The target is an addiction module antidote protein of the HigA family, from unclassified Cyanobacteriota.

Target sequence: MSEFPIHTESAFSPIHPGEFLADELEELEMSARQLAKALNVPANRITRILKGDCDLAANTAIRLGQYFGTSPHIWLNLQLKYDLKIERLEHGEEIEREVSRRKPAEV

Starting minibinder: EDEDEDEDLDPATRAEIRMVRRVFDRYYRRNGENGAREALSVIKNEGLSDAQLYRTYRRFLREQQ

This is the structural model for those sequences.
């Protein structure tokens, strides 16, 4: 049973870091296999990230940063943003009901 | 002014700007200017000064007009 009301959905759906990586590969005219070879990782790791089927974790972020010459943090921040947005969309109201705001200073 | 700072950027900083603009573009395509603004929270403090990041953001938005 869905507990979420039937209303207009959020106007802004979450963006998995794989969508951003796919944009990069399209611009560079690279395949997932070519990227995996350049990063020295199994091709399946790249294709799963591109599908949104697994996280872009620190090892991959560092390899991407090395390859592209950029900070690896951008990839991890994209993943963090995605994770928080998904969790809020799926469980945000439940969490707000179950966890009370801490009151600072009880004296 | 703002263009003088871009002229003196090292290769790593230029690569960072390119990547940052791609993030703005993906978010903008998803939810317009509100998306691009949200992207600022994702990429803040990542190899660019706050001033450079903000200039890149404003330049990106001008290009969308």
């Amino acid at each position: 049973m869905s507990e979420f009301p039937i209303h207009t959905e959020s106007a802004f759906s979450p963006i998995h870091p794989g969508e951003f990586l796919a944009d990069e590969l399209e611009e560079l005219e690279m395949s997932a296999r070519q990227l995996a070879k350049a990063l020295n990782v199994p091709a399946n790791r790249i294709t799963r990230i591109l599908k949104g089927d697994c996280d872009l974790a620190a090892n991959t972020a560092i390899r991407l940063g090395q390859y592209f010459g950029t900070s690896p943090h951008i990839w991890l921040n994209l993943q963090l943003k995605y994770d928080l947005k998904i969790e809020r969309l799926e469980h945000g109201e439940e969490i707000e009901r179950e966890v009370s705001r801490r009151k600072p200073a009880e004296v | 002014e703002d263009e003088d700072e871009d002229e003196d950027l090292d290769p790593a900083t230029r690569a960072e700007i390119r990547m940052v603009r791609r993030v703005f573009d993906r978010y903008y395509r998803r939810n317009g200017e509100n998306g691009a603004r949200e992207a600022l929270s994702v990429i803040k403090n990542e190899g660019l000064s706050d001033a450079q990041l903000y200039r890149t953001y404003r330049r990106f938005l001008r290009e969308q007009q």

Every structure and effect on binding described here comes from a prediction model, not from measurement.

The first step is E46A, in a binder loop, where Glu46 hydrogen-bonds to the target's Ser71 and Asn77 and rests against His73. The modelled interface improves, and the variant becomes the current lead. Ala46 keeps the His73 contact, adds Ile74 and bonds to Ser71 through its backbone. A small nonpolar residue probably fits this spot more snugly than a carboxylate.

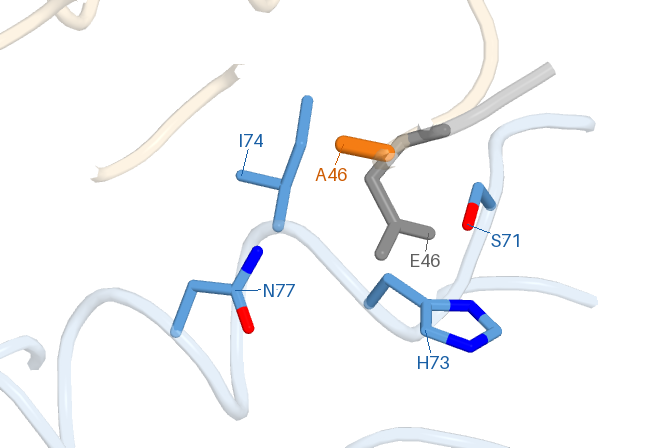
E46A beside the target's Ser71, His73, Ile74 and Asn77, with the old side chain gray, the new one orange and target residues blue. Here and below, any dashes link polar atoms that lie close in one sampled model; only those that persist from model to model count as bonds in the text.

R26E alters binder helix 2, where Arg26 lies against the target's Ile15 and Phe20 and forms salt bridges with Glu19 and Asp23. The substitution is expected to hurt and is dropped. Glu26 keeps only the Phe20 packing and sets a negative charge beside both acids, probably turning attraction into repulsion.

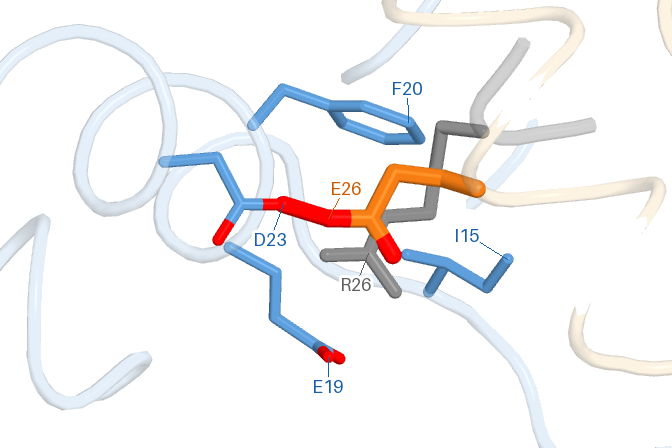
R26E with the target's Ile15, Glu19, Phe20 and Asp23.

N34A replaces a residue of binder helix 3 that has no steady contact with the target. Predicted affinity is essentially unchanged, and the lead keeps Asn34. Alanine finds no partner either.

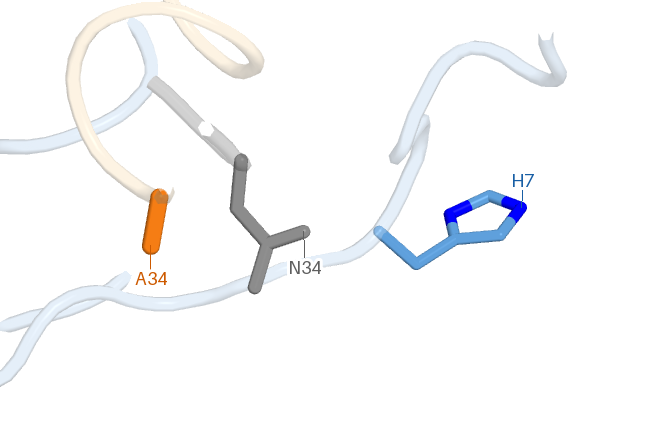
N34A with the target's His7.

N31Y changes a helix 2 asparagine that touches the target's Ala11 and hydrogen-bonds to its backbone. This is a predicted gain and is carried forward. Tyr31 lies against the target's Phe12, Ser13 and Ile15 and bonds to both the backbone and side chain of Ser13. Tyrosine seems suited to this loop, offering a ring to its nonpolar residues and a hydroxyl to its polar groups.

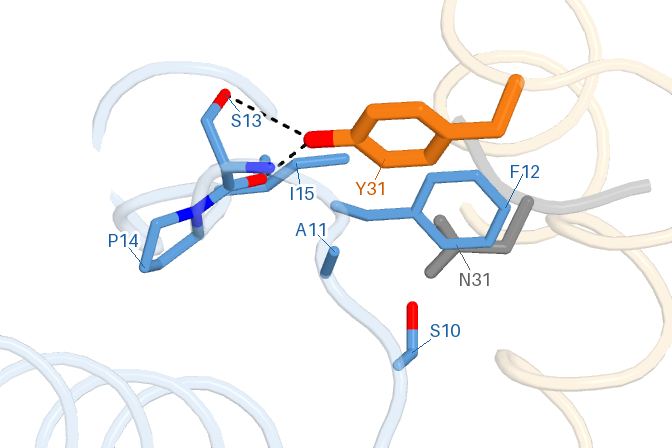
N31Y with the target loop from Ser10 to Ile15.

The next step pairs V23P with R30M in helix 2. Val23 nestles among the target's Phe20, Ile74 and Leu78, while Arg30 touches Ile15 and pairs with Glu19. The modelled interface deteriorates sharply, and neither is kept. Pro23 reaches only Phe20, and Met30 retains Ile15 without the salt bridge. Proline may also distort the helix, but the two effects cannot be separated.

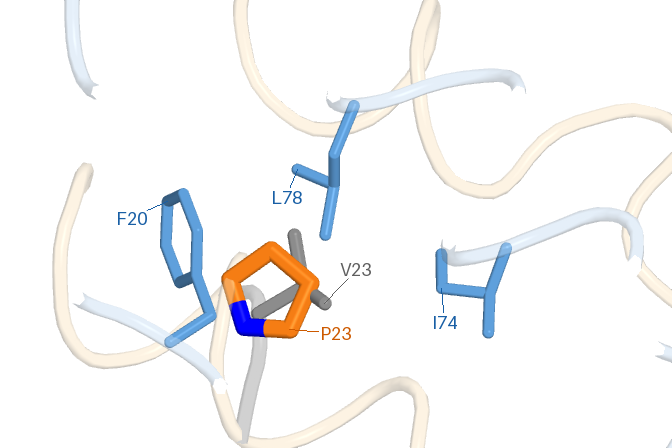
V23P with the target's Phe20, Ile74 and Leu78.

R22M removes a helix 2 arginine that packs and forms salt bridges with the target's Glu24 and Glu27. The variant is level with the current lead by the score and is not adopted. Met22 settles against the target's Phe20, Asp23 and Glu24, so new packing may offset the lost charge pairs.

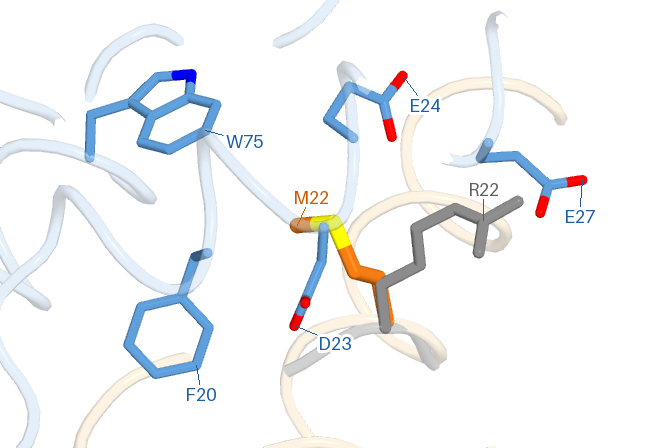
R22M with the target's Phe20, Asp23, Glu24, Glu27 and Trp75.

R26K returns to Arg26, which in the current lead touches the target's Ile15 and pairs with Asp23. There is no clear predicted change, and arginine stays. Lys26 preserves both contacts and also lies against Glu19 and Phe20, suggesting that either long, positive side chain can serve.

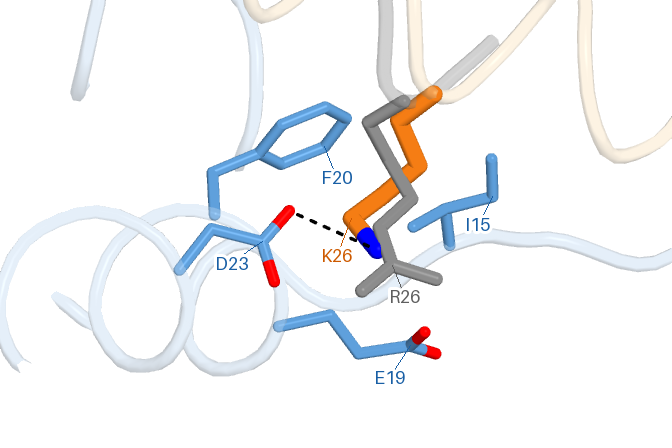
R26K with the target's Ile15, Glu19, Phe20 and Asp23.

M19Q changes a helix 2 methionine surrounded by the target's Glu24, Phe68, Thr70, Ile74 and Trp75. Predicted affinity holds steady, and the lead keeps Met19. Gln19 gives up the hydrophobic partners but hydrogen-bonds to Glu24 and Thr70, apparently an even trade at a site with mixed chemistry.

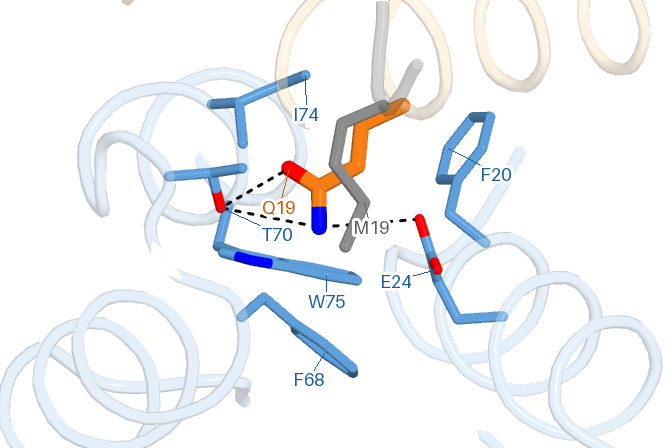
M19Q with the target's Phe20, Glu24, Phe68, Thr70, Ile74 and Trp75.

R30K acts alone on Arg30, which rests on the target's Ile15 and forms a salt bridge with Glu19. The variant is inferior by the score and is set aside. Lys30 keeps both interactions, so local contacts do not explain the result, although the binder's Ser41 loses its hydrogen bond to the target's Lys81.

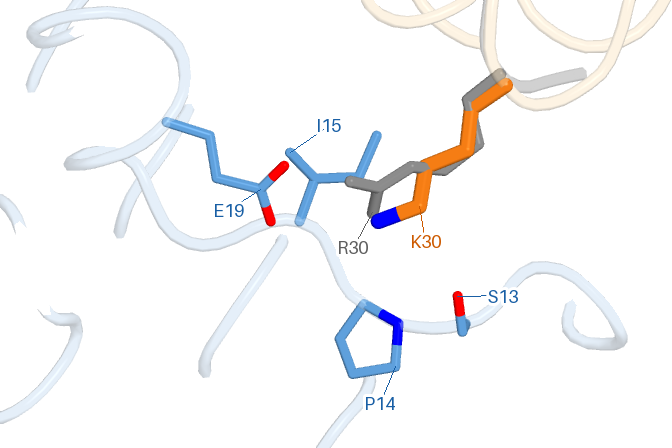
R30K with the target's Ser13, Pro14, Ile15 and Glu19.

A46K lengthens the loop residue that touches the target's His73 and Ile74 and bonds through its backbone to Ser71. Predicted affinity decreases, so Ala46 remains. Lys46 holds only His73. With both glutamate and lysine trailing alanine, the position seems to prefer a small, uncharged residue.

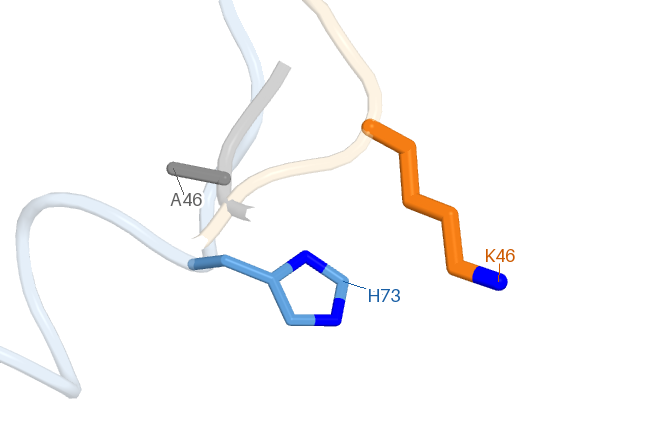
A46K with the target's His73, the old binder laid onto the new pose.

V23T gives a hydroxyl to binder position 23, where valine contacts the target's Phe20, Ile74 and Leu78. The result is a predicted loss, and valine is retained. Thr23, like proline earlier, touches only Phe20. Because threonine closely matches valine in shape, its polarity is the likely problem in this hydrophobic patch.

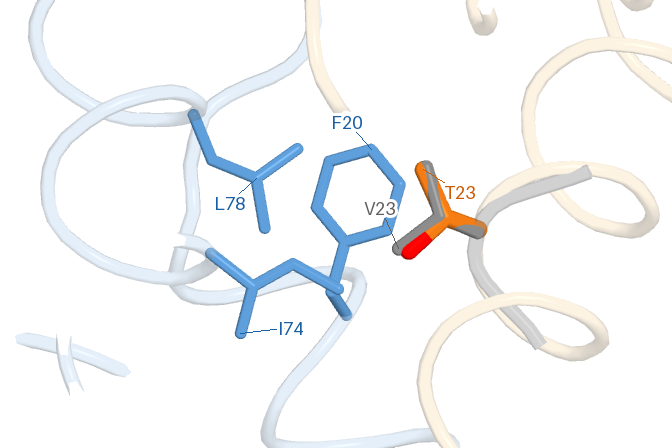
V23T with the target's Phe20, Ile74 and Leu78.

E16M and N45G come together. Glu16, in binder helix 2, hydrogen-bonds to the backbone of the target's Ser71, while the loop residue Asn45 has no lasting target contact. The pair is superior by the score, and both join the current lead. Met16 packs against the target's Thr70, Gly45 makes no steady contact, and the binder's Arg30 gains hydrogen bonds to Ser13 and the Pro14 backbone. Nonpolar packing or a more flexible loop could be responsible, but neither substitution is tested alone.

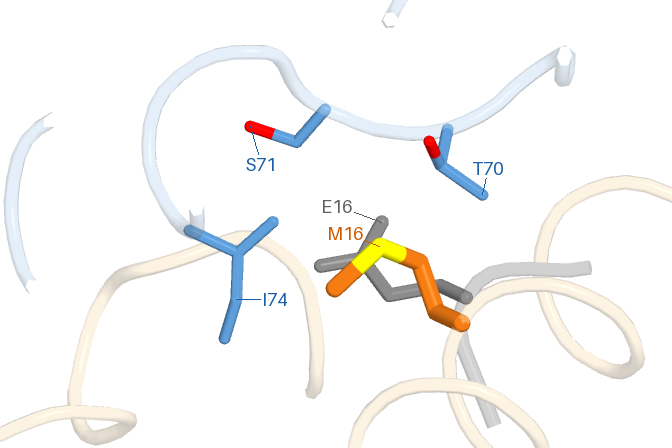
E16M with the target's Thr70, Ser71 and Ile74.

R22P revisits Arg22, here paired with the target's Glu24 and lying against Glu27. Predicted affinity decreases steeply, and the substitution is discarded. Pro22 only grazes the target's Phe20 and Asp23. Since methionine was tolerated, the likely cause is less the missing charge than proline's short reach and disruption of the helix.

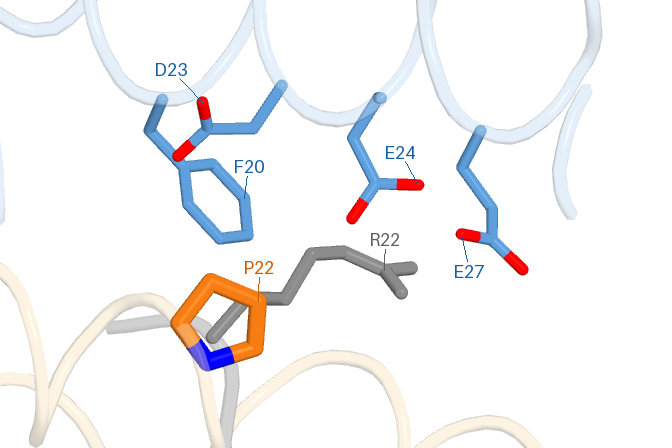
R22P with the target's Phe20, Asp23, Glu24 and Glu27.

R18K replaces a helix 2 arginine that forms a salt bridge with the target's Glu24. The substitution is expected to help and enters the current lead. Lys18 has no steady target contact, and the binder also loses the Val23 contact with Leu78 and the Ala46 bond to Ser71. The contacts do not explain the gain, though the salt bridge appears dispensable.

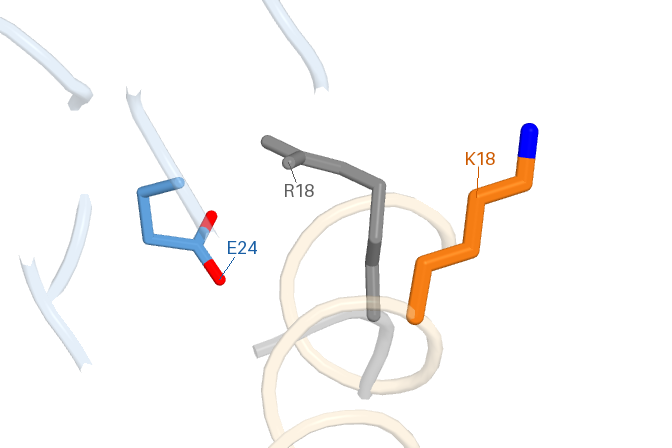
R18K with the target's Glu24.

R26Y is combined with G45F. The binder's Arg26 spans the target's Ile15, Glu19, Phe20 and Asp23, pairing with both acids, and Gly45 just brushes His73. A large predicted loss follows, and both are dropped. Tyr26 keeps the packing but trades two salt bridges for a hydrogen bond to Glu19, while Phe45 still hardly reaches His73. Losing the charge could matter, as could replacing a flexible loop glycine.

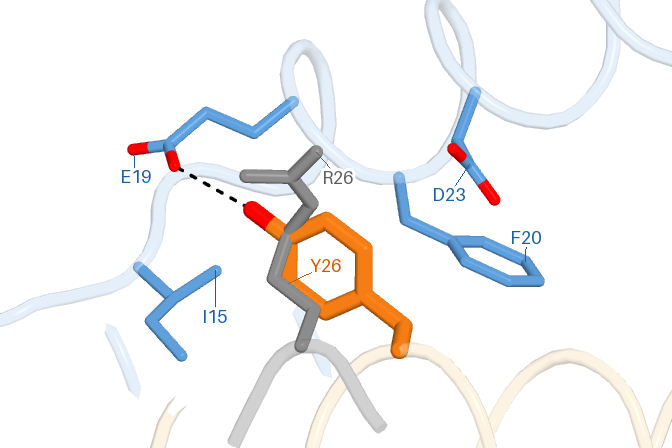
R26Y with the target's Ile15, Glu19, Phe20 and Asp23.

M19I introduces a branched side chain where the binder's Met19 touches the target's Glu24, Ile74 and Trp75. The modelled interface is about as good as before, and methionine stays. Ile19 contacts only Glu24, but the binder's Ile43 now reaches Ile74, perhaps compensating. As with glutamine, the position looks tolerant.

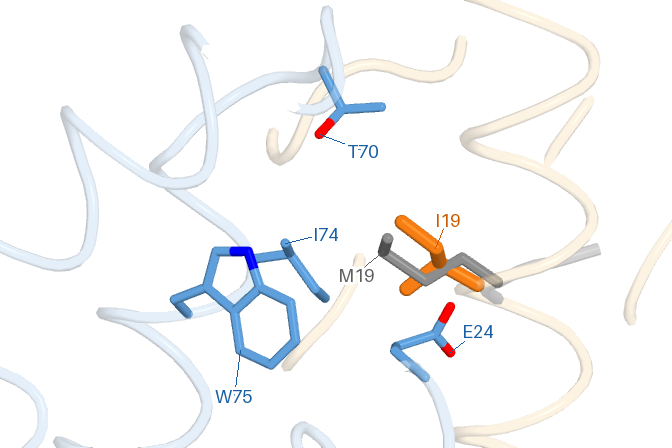
M19I with the target's Glu24, Thr70, Ile74 and Trp75.

R22E reverses the charge of Arg22, which forms salt bridges with the target's Glu24 and Glu27. The variant is far inferior by the score and is not kept. Glu22 sits close to both acids and probably repels them, even though the binder's Lys18 now pairs with them. This position apparently accepts a neutral methionine much more readily than a negative charge.

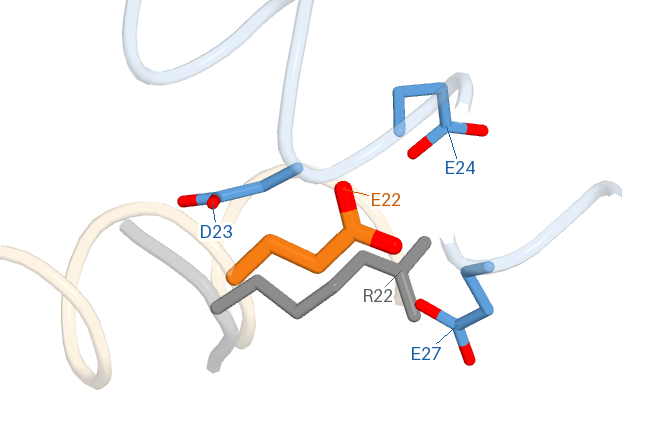
R22E with the target's Asp23, Glu24 and Glu27.

R30Q neutralizes Arg30, which now bonds to the backbone and side chain of the target's Ser13, touches Ile15 and pairs with Glu19. The modelled interface deteriorates markedly, so arginine remains. Gln30 keeps Ile15 and the backbone bond, but loses the side-chain bond and salt bridge, probably because it is shorter and uncharged.

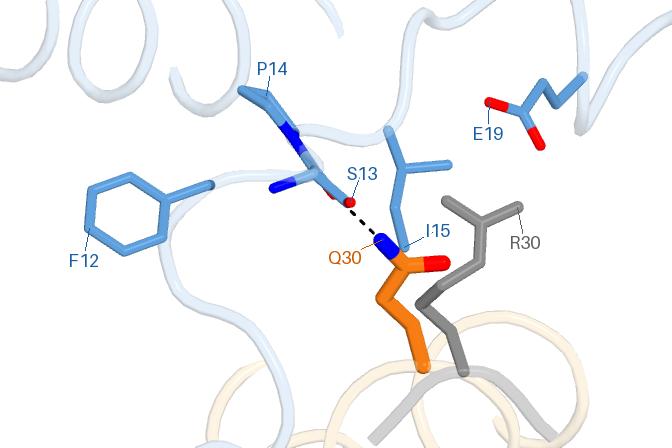
R30Q with the target's Phe12, Ser13, Pro14, Ile15 and Glu19.

R30K is tried again, now in a lead whose Arg30 engages the target's Ser13 as well as Ile15 and Glu19. It is expected to hurt and is left out. Lys30 keeps Ile15 and both Ser13 bonds but misses Glu19. Lysine also fell short earlier with that salt bridge intact, so arginine's broad guanidinium group may matter beyond its charge.

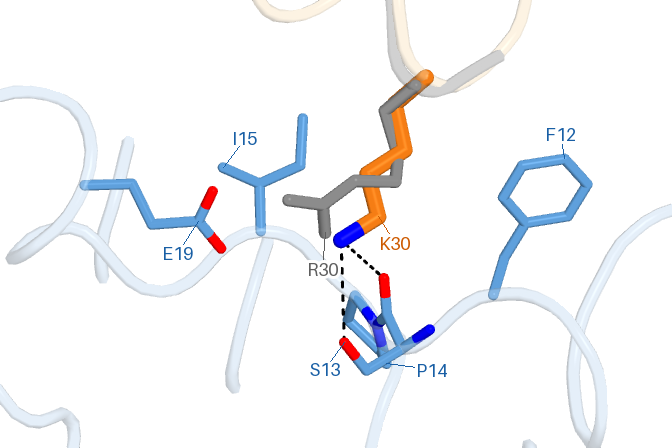
R30K with the target's Phe12, Ser13, Pro14, Ile15 and Glu19.

The best design overall carries E16M, R18K, N31Y, N45G and E46A. It is far superior to the start by the score, and its interface is confidently predicted.

Final sequence: EDEDEDEDLDPATRAMIKMVRRVFDRYYRRYGENGAREALSVIKGAGLSDAQLYRTYRRFLREQQ

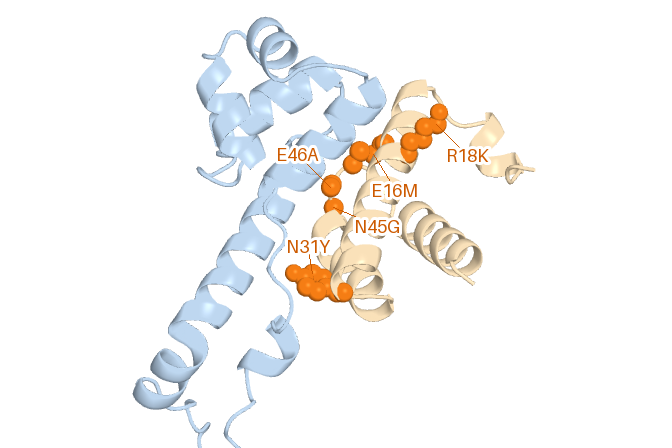
The final complex, with the target pale blue, the binder pale orange and side chains that differ from the start as orange spheres.

The predictions favor a binder helix that presents positive side chains to the target's acidic Glu19, Asp23, Glu24 and Glu27. Binder position 30 does best with arginine, 26 accepts arginine or lysine, and 22 accepts arginine or methionine. Position 18 does better with lysine than arginine, for unclear reasons.

They also favor nonpolar valine at binder position 23 by the target's Phe20, tyrosine at 31 against the loop bearing Phe12, Ser13 and Ile15, and a small alanine at 46 by His73 and Ile74. Met16 and Gly45 are supported only as a pair, while position 19 tolerates methionine, glutamine or isoleucine. In helix 3, Glu38, Ser41 and Val42 engage the target's Asn77, Leu78, Lys81 and Lys85, but their preferences are untested. The predictions disfavor acids at binder positions 22 and 26, proline within helix 2, a polar residue at 23, long charged side chains at 46, and lysine or glutamine at 30.